# Substitutions in a minibinder against Enhancer of rudimentary (erh)

The target is Enhancer of rudimentary (erh) from *Anaeramoeba flamelloides*.

Target sequence: MSKREKHTILLLQISENRSSRTYYDYPTVTAAMNGICSIFEQKLREHTKNRNVEYDTEDINYFLDNITDISCLVLDFETNQYSPRSRNWIKERLKKHLIKISRRNENY

Starting binder sequence: SHFEVLERGKAEFEARLDALERAARGDPEREERARKLRANIEGAFANSRAILQQLRERGQDNAAEPFLKKQLKIARNAVERYLQ

Predicted structure:
Amino acid sequence: MSKREKHTILLLQISENRSSRTYYDYPTVTAAMNGICSIFEQKLREHTKNRNVEYDTEDINYFLDNITDISCLVLDFETNQYSPRSRNWIKERLKKHLIKISRRNENY
Amino acid sequence: SHFEVLERGKAEFEARLDALERAARGDPEREERARKLRANIEGAFANSRAILQQLRERGQDNAAEPFLKKQLKIARNAVERYLQ
């Protein structure tokens, strides 16, 4: 795919408390999407007794909509500039990511 | 500060770009490549300043260091590719 990885910085304020502000950096957009899924899955496990969590796109979209602030900075290798990406962009990219993972698992 | 790191980096790269443009003088193709390199690096530094400002306004200054480190490395790599 991309010859150079698209370094992605996820900016997150999980709650209204300013102390909940944090960031994660990832070597690729795909790694960032996996990271978001991991954050959501951990939250889901904390609220259930089940280690095996099941969810769909609507569940994770609801999670993302309840985060006080979420965005990311994605490196555009052609311009060497970081583009800020909104919550809606993240939701759409994550949807494609989950569909791709689902199709891969079906082929096994 | 992160803005001071950025401005020092920019000044260092501008000096390097001046030298590369002097070396390209007399060769129109190399002159054009050198101008494109300058536009790329200057655009990246302008973008970096805007991002640092956004991070400050969002209270996310903690992300500034990994961001700047990567941008400076990208600029160095762009110069290296130009020299190939």

All structures and binding effects here come from computation, and none has been measured.

## 1. R58Y/A78N

The first mutant makes the substitutions R58Y/A78N, and the predicted outcome is a decline in binding. In helix 2 of the binder, R58 forms a salt bridge with target D69 and a hydrogen bond with target S71. Tyrosine loses both, keeping only the bond from its backbone to target R21. Position 78, in helix 3, just grazes target N80 either way. Losing the arginine is the likelier cause, though the pair doesn't isolate it. The starting design remains the reference, meaning the best design so far.

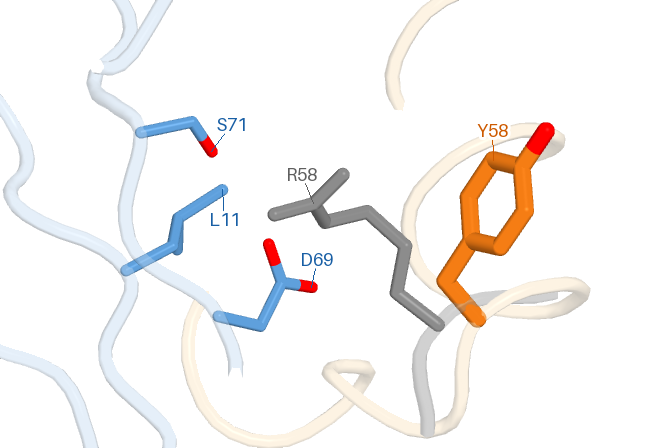
R58Y, with the old side chain in gray, the new one in orange, and target L11, D69 and S71 in blue. Throughout, dashed lines are the polar contacts of just the one model drawn; only those that persist from model to model count as bonds in the text.

## 2. Q54F

The Q54F mutant's predicted affinity for the target increases. Binder Q54, in helix 2, hardly reaches target P84, whereas phenylalanine lies against target L11, L73 and P84. These strand residues form a nonpolar patch, and covering it with a hydrophobic ring probably accounts for the gain. Q54F becomes the reference.

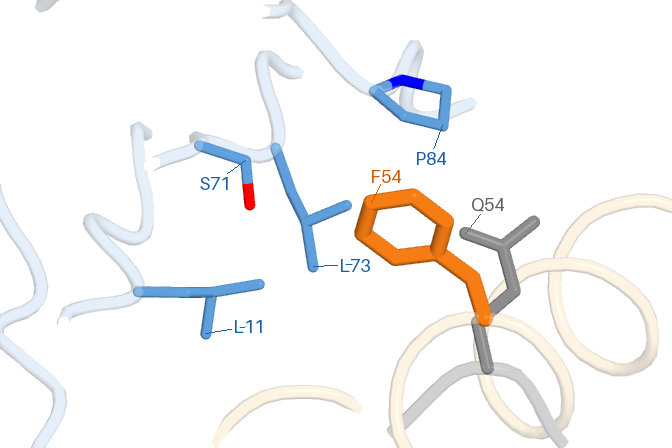
Q54F beside target L11, S71, L73 and P84.

## 3. N47T/G59E

The model says N47T/G59E weakens the interface. Binder N47, in helix 2, rests on target Q81 and hydrogen-bonds to the backbone of target Y82. The shorter threonine bonds to Q81 instead. In the binder's loop, E59 gains salt bridges with target R18 and R21, while elsewhere binder N40 loses its bond to target N80 and binder F67 leaves target I9. The new charge pairs apparently can't cover these losses, or the cost of replacing a flexible loop glycine.

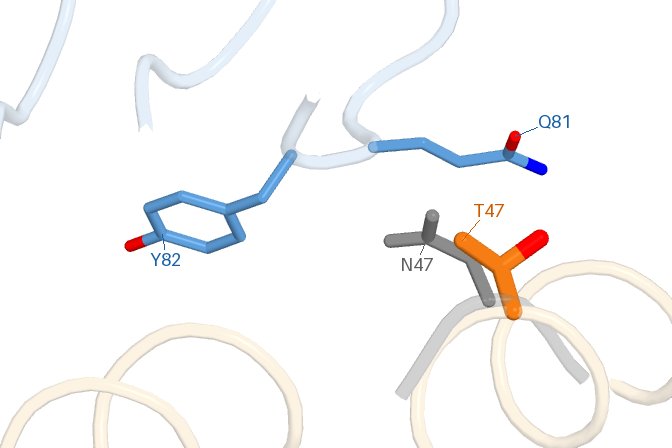
N47T with target Q81 and Y82.

## 4. G59S/Q71R

With G59S/Q71R, the computed outcome is essentially no change. Loop residue S59 contacts target R21 and bonds to it through its own backbone. In helix 3, R71 keeps the glutamine's contact with target Y82 and adds hydrogen bonds to target N80. However, binder I74 comes away from target L75 and N80, and binder Q60 loses its bond to the target T22 backbone. Gains and losses may cancel, and neither substitution is kept.

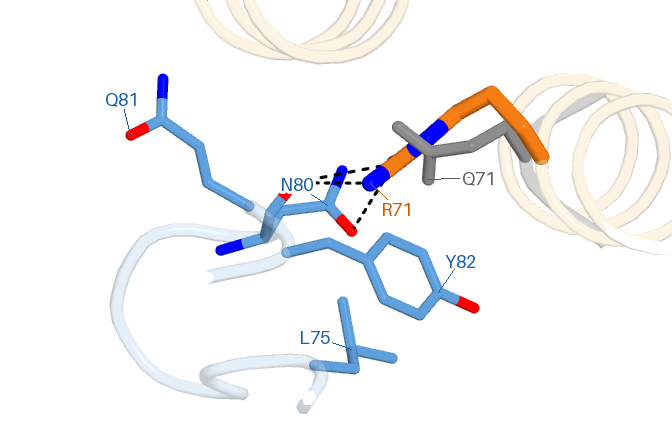
Q71R among target L75, N80, Q81 and Y82.

## 5. Q60E

Expected affinity decreases for the Q60E mutant. Binder Q60 reaches from the loop to hydrogen-bond with the backbone of target L12 and T22. Glutamate has a similar shape but no hydrogen to donate, and those bonds disappear. It gains a salt bridge with target R21, but also sits near the negative target D69. The lost bonds and the repulsion plausibly outweigh the attraction.

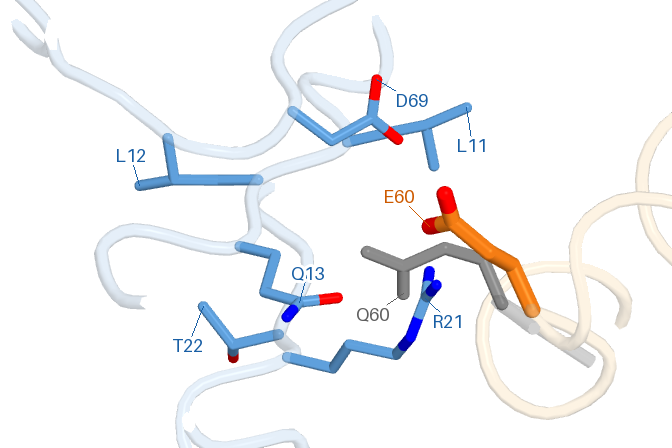
Q60E with target residues including L12, R21, T22 and D69.

## 6. R58P

According to the model, R58P weakens the interface severely. Binder R58 pairs with target D69 and bonds to target S71 in the reference, but the mutant can't be placed reliably on the target, so its contacts are unknown. Proline offers neither charge nor a hydrogen-bond donor, and it may also distort the end of helix 2.

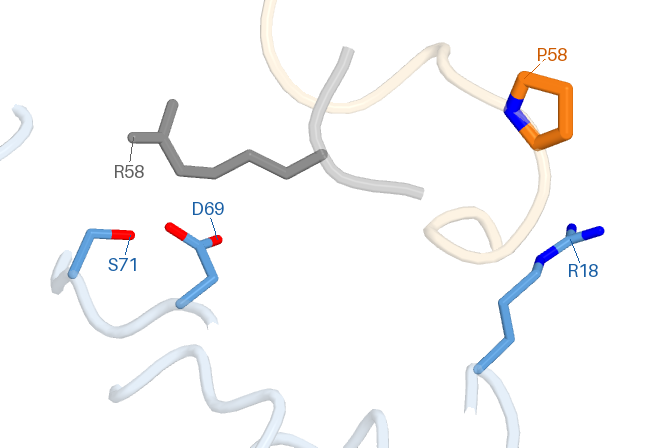
R58P overlaid on the reference's pose, with target R18, D69 and S71.

## 7. N62K/Q71F

Helix 3 receives N62K/Q71F, and the predicted result is better binding. Binder K62 leans on target Y23, as the asparagine does. Binder Q71 sits against target Y82, while F71 only brushes Y82 and N80. These contacts don't explain the gain, and neither substitution can be credited alone. Both carry forward, making the reference Q54F/N62K/Q71F.

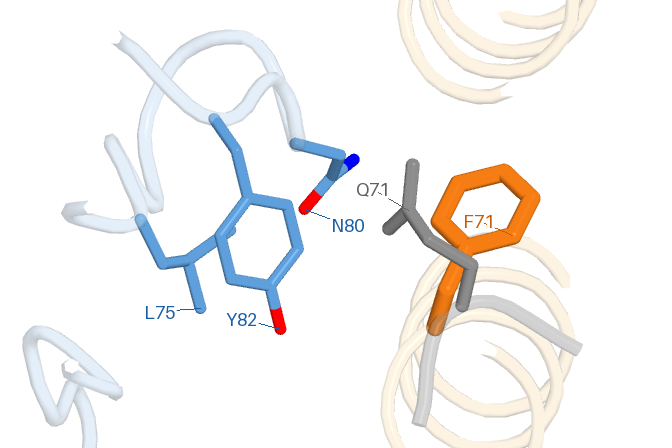
Q71F near target L75, N80 and Y82.

## 8. Q60Y/F67Y

The Q60Y/F67Y mutant's modelled affinity is about level with the reference. Binder Y60 gives up the glutamine's bonds to the target backbone, but lies along target L11, L12 and R21 and hydrogen-bonds to D69. In helix 3, Y67 touches target I9 and Y82 just as F67 does. The binder's G59 backbone gains a bond to target R21, while its N40 and R58 lose bonds to target T79 and S71, respectively. This looks like an even trade, and the reference stays.

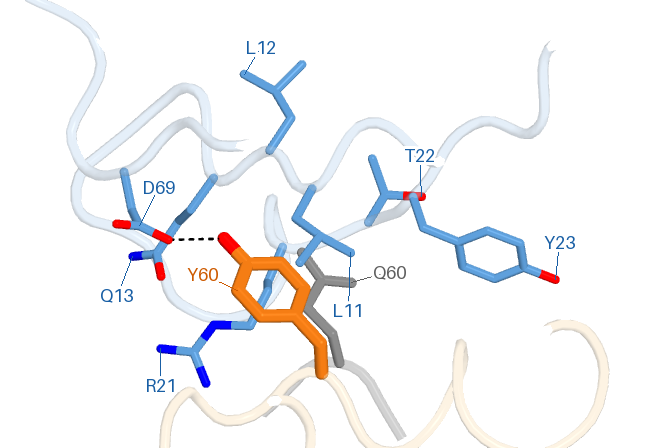
Q60Y with target residues including L11, L12, R21, T22 and D69.

## 9. I51Y

The model has I51Y weakening the interface by a large margin. Binder I51, in helix 2, nestles among target L73, Y82 and P84. No trustworthy bound arrangement emerges for the mutant. A reasonable inference is that this nonpolar site lacks room for a long ring tipped with a hydroxyl.

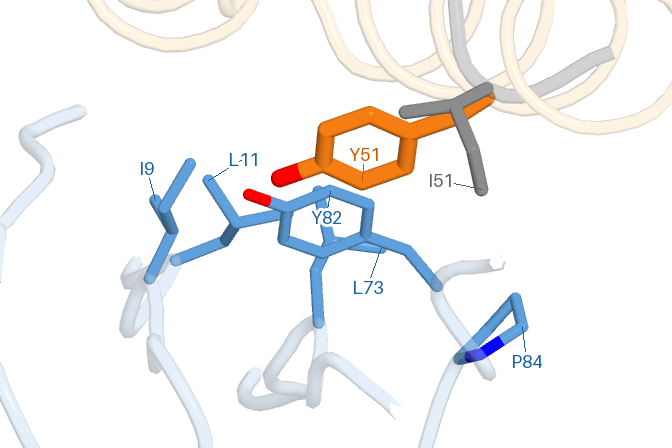
I51Y superimposed on the reference's pose, with target I9, L11, L73, Y82 and P84.

## 10. F54I

The next substitution is F54I, and computed binding declines. Binder F54 spans target L11, L73 and P84, but isoleucine makes only glancing contact with P84. Binder R58 also loses its salt bridge to target D69, and binder Q60 its bond to the target T22 backbone. Hydrophobicity alone seems insufficient here: the side chain must also reach across the patch.

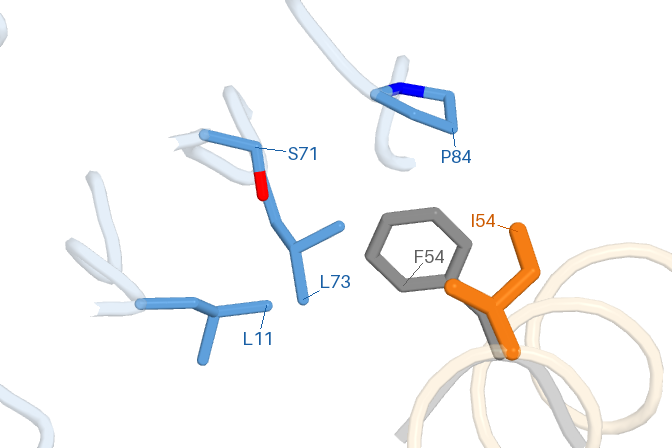
F54I facing target L11, S71, L73 and P84.

## 11. P66H

Predicted affinity rises for the P66H mutant. In helix 3, binder P66 contacts only target Y23. Histidine keeps that contact and extends to target D25, forming a hydrogen bond. Binder L55 also gains contact with target L73, although binder N40 and R58 lose their respective bonds to target T79 and S71. A polar partner for D25 probably helps, and removing proline may steady the helix. P66H joins the reference.

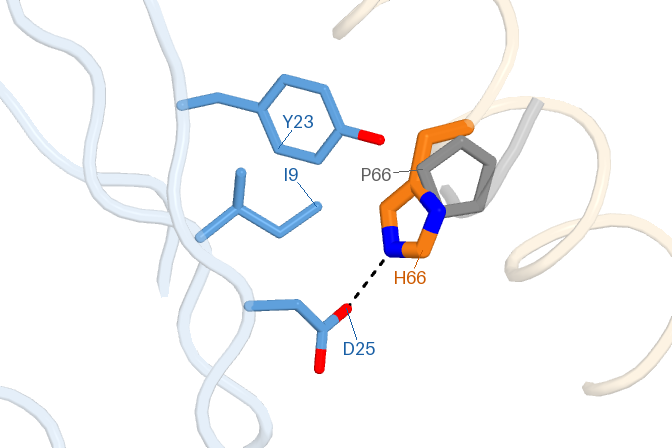
P66H alongside target I9, Y23 and D25.

## 12. R58H/R81K

The model finds that R58H/R81K weakens the interface. Binder H58 hydrogen-bonds to target D69, but lacks the arginine's salt bridge to it and the backbone bond to target R21. In helix 3, K81 loses what is only a marginal contact with target N80, and binder K70 gains a salt bridge with target D25. As with R58Y, a mostly neutral ring seems a poor partner for D69, though again a second substitution is present.

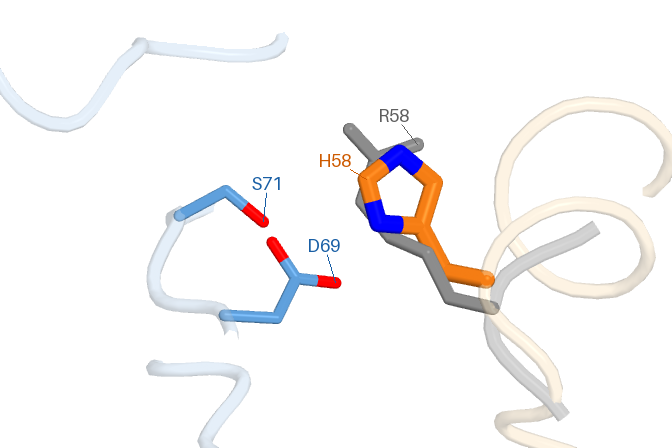
R58H with target D69 and S71.

## 13. F54W/H66K

The binder takes F54W/H66K, and the predicted outcome is a steep decline. Binder W54 touches the same target residues as F54 (L11, S71, L73 and P84). Binder K66 stays against target Y23 and D25, with a salt bridge replacing the hydrogen bond. Elsewhere, binder Q60 loses its bond to the target L12 backbone. So little change hardly explains so large a drop. Tryptophan may be too bulky, but either substitution could be responsible.

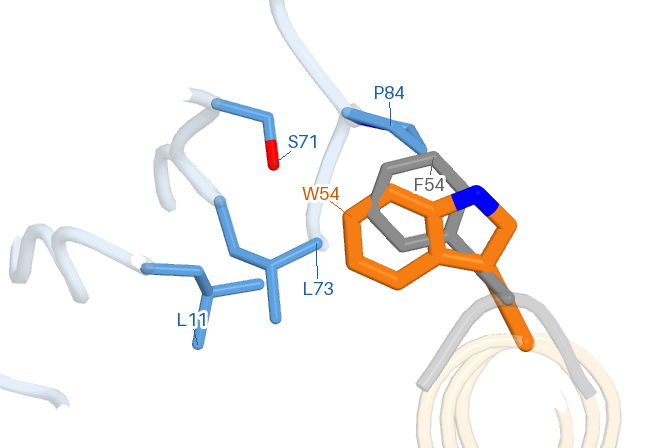
F54W against target L11, S71, L73 and P84.

## 14. N40R

The N40R mutant's expected affinity is roughly maintained. Binder N40, in helix 2, hydrogen-bonds to target N80 and to the backbone of target loop residue E78. Arginine does the same and also reaches the target F77 backbone. The extra bond may be offset by the cost of ordering a long, flexible side chain. The reference keeps N40.

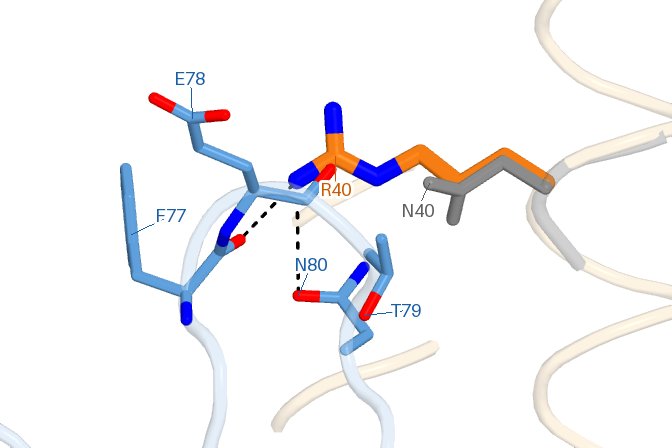
N40R next to target F77, E78, T79 and N80.

## 15. Q60L

In the model, Q60L weakens the interface. Leucine can't make binder Q60's hydrogen bonds to the backbone of target L12 and T22, and it contacts target R21 in place of L11. Binder F54 also loses target L11, though binder H66 picks up target I9. Taken with the glutamate and tyrosine mutants, this suggests that position 60 needs a side chain able to donate a hydrogen bond.

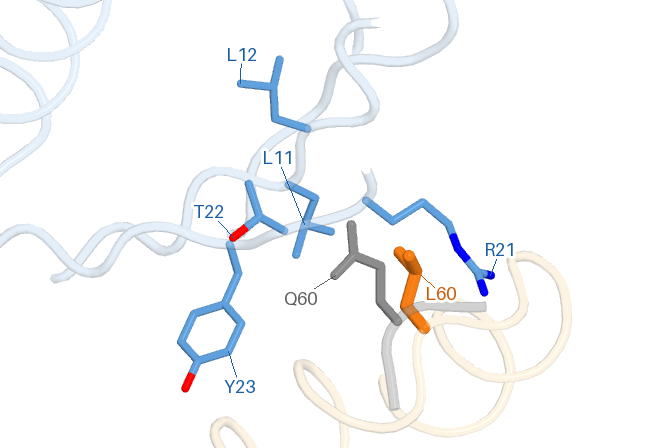
Q60L with target L11, L12, R21, T22 and Y23.

## 16. A63Y

Introducing A63Y in helix 3 brings a large decline in computed binding. Binder A63 sits against target Y23. Tyrosine adds contacts with target L11, R21 and T22 and bonds to the L12 and T22 backbone, while nearby binder residues gain hydrogen bonds too. But binder F54 loses target L11, and binder L55 loses both L11 and L73. The ring probably wedges helix 2 away from the nonpolar patch, costing more than the additions return.

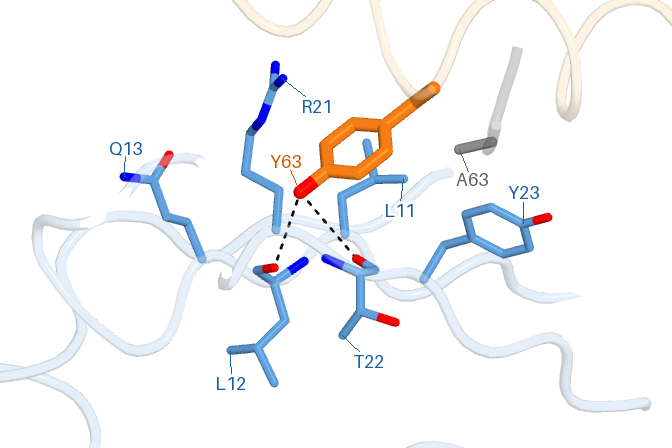
A63Y among target L11, L12, Q13, R21, T22 and Y23.

## 17. K62F

Modelled affinity falls for the K62F mutant. Binder K62 contacts target Y23, whereas phenylalanine spreads over target R21, T22 and Y23, and binder Q60 gains a bond to target D69. As with A63Y, binder F54 and L55 part from target L11, and L55 from target L73. Accommodating the ring seems to shift the binder at the expense of more valuable packing.

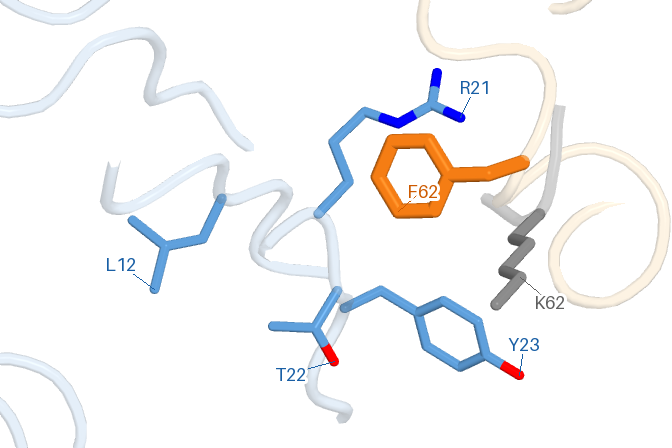
K62F with the reference binder overlaid on the mutant's pose, showing target L12, R21, T22 and Y23.

## 18. A44Y

The model predicts that A44Y weakens the interface. Binder A44, in helix 2, lies against target N80. Tyrosine keeps the contact and adds a hydrogen bond, but binder N40 loses its bonds to target N80 and the E78 backbone, and binder I74 loses target Y82. The small alanine probably leaves its neighbors room to engage.

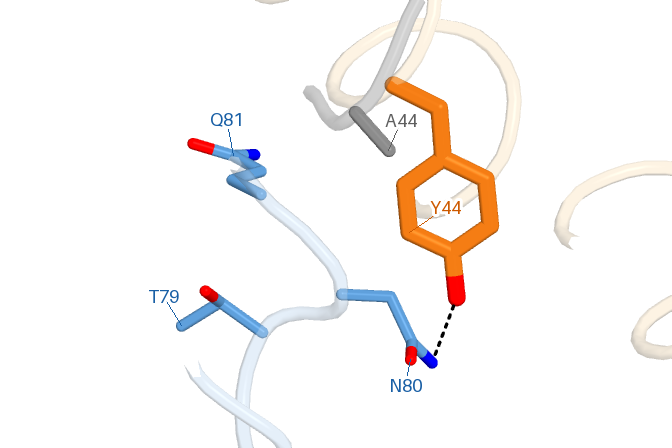
A44Y beside target T79, N80 and Q81.

## 19. G9N

G9N is made in helix 1, and predicted binding is about the same. Neither glycine nor asparagine has a consistent contact with the target, which likely explains the indifference. The substitution isn't kept.

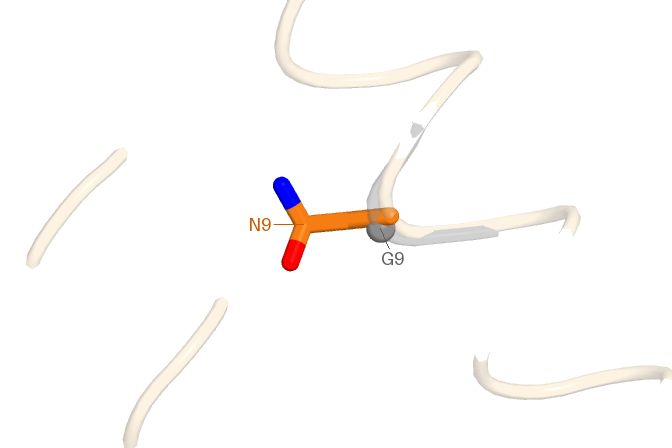
G9N, with no target residue near enough to be drawn.

## The best design and what the target wants

The best design overall is Q54F/N62K/P66H/Q71F. It is predicted to bind far better than the start, and its interface is modelled with confidence.

Final binder sequence: SHFEVLERGKAEFEARLDALERAARGDPEREERARKLRANIEGAFANSRAILQFLRERGQDKAAEHFLKKFLKIARNAVERYLQ

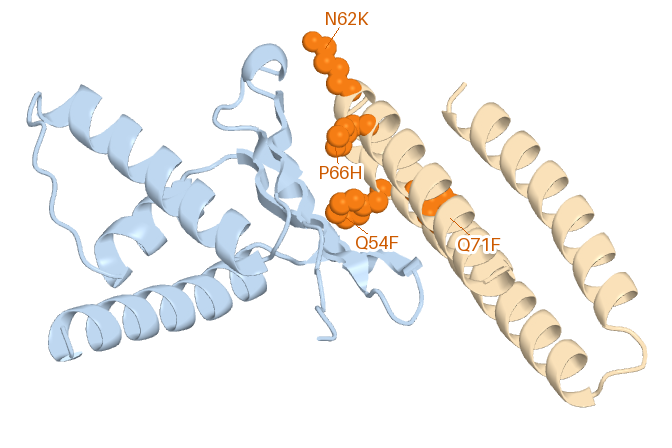
The final complex, with the target in pale blue, the binder in pale orange, and side chains that differ from the start as orange spheres.

The predictions favor a binder that covers the target's nonpolar strand surface (I9, L11, L73, L75, Y82 and P84) with closely fitted hydrophobic side chains. Binder I51, F54 and L55 do this from helix 2, and F67 and I74 from helix 3. Shape matters: isoleucine suits position 51 far better than tyrosine, while position 54 does best with phenylalanine.

Around that core, they favor specific polar partners. Binder R58 pairs with target D69, Q60 bonds to the target L12 and T22 backbone, and H66 bonds to target D25. Binder N47 reaches the target Y82 backbone, and either asparagine or arginine at position 40 serves target E78 and N80. Binder K62 and F71 are favored as a pair, for reasons the contacts leave unclear.

The predictions argue against proline at binder position 58, an acidic or purely nonpolar side chain at 60, and large rings at 44, 62 and 63. Alanine fits well at 44 and 63. Added contacts are a poor bargain in these models when they pull binder F54 and L55 off target L11.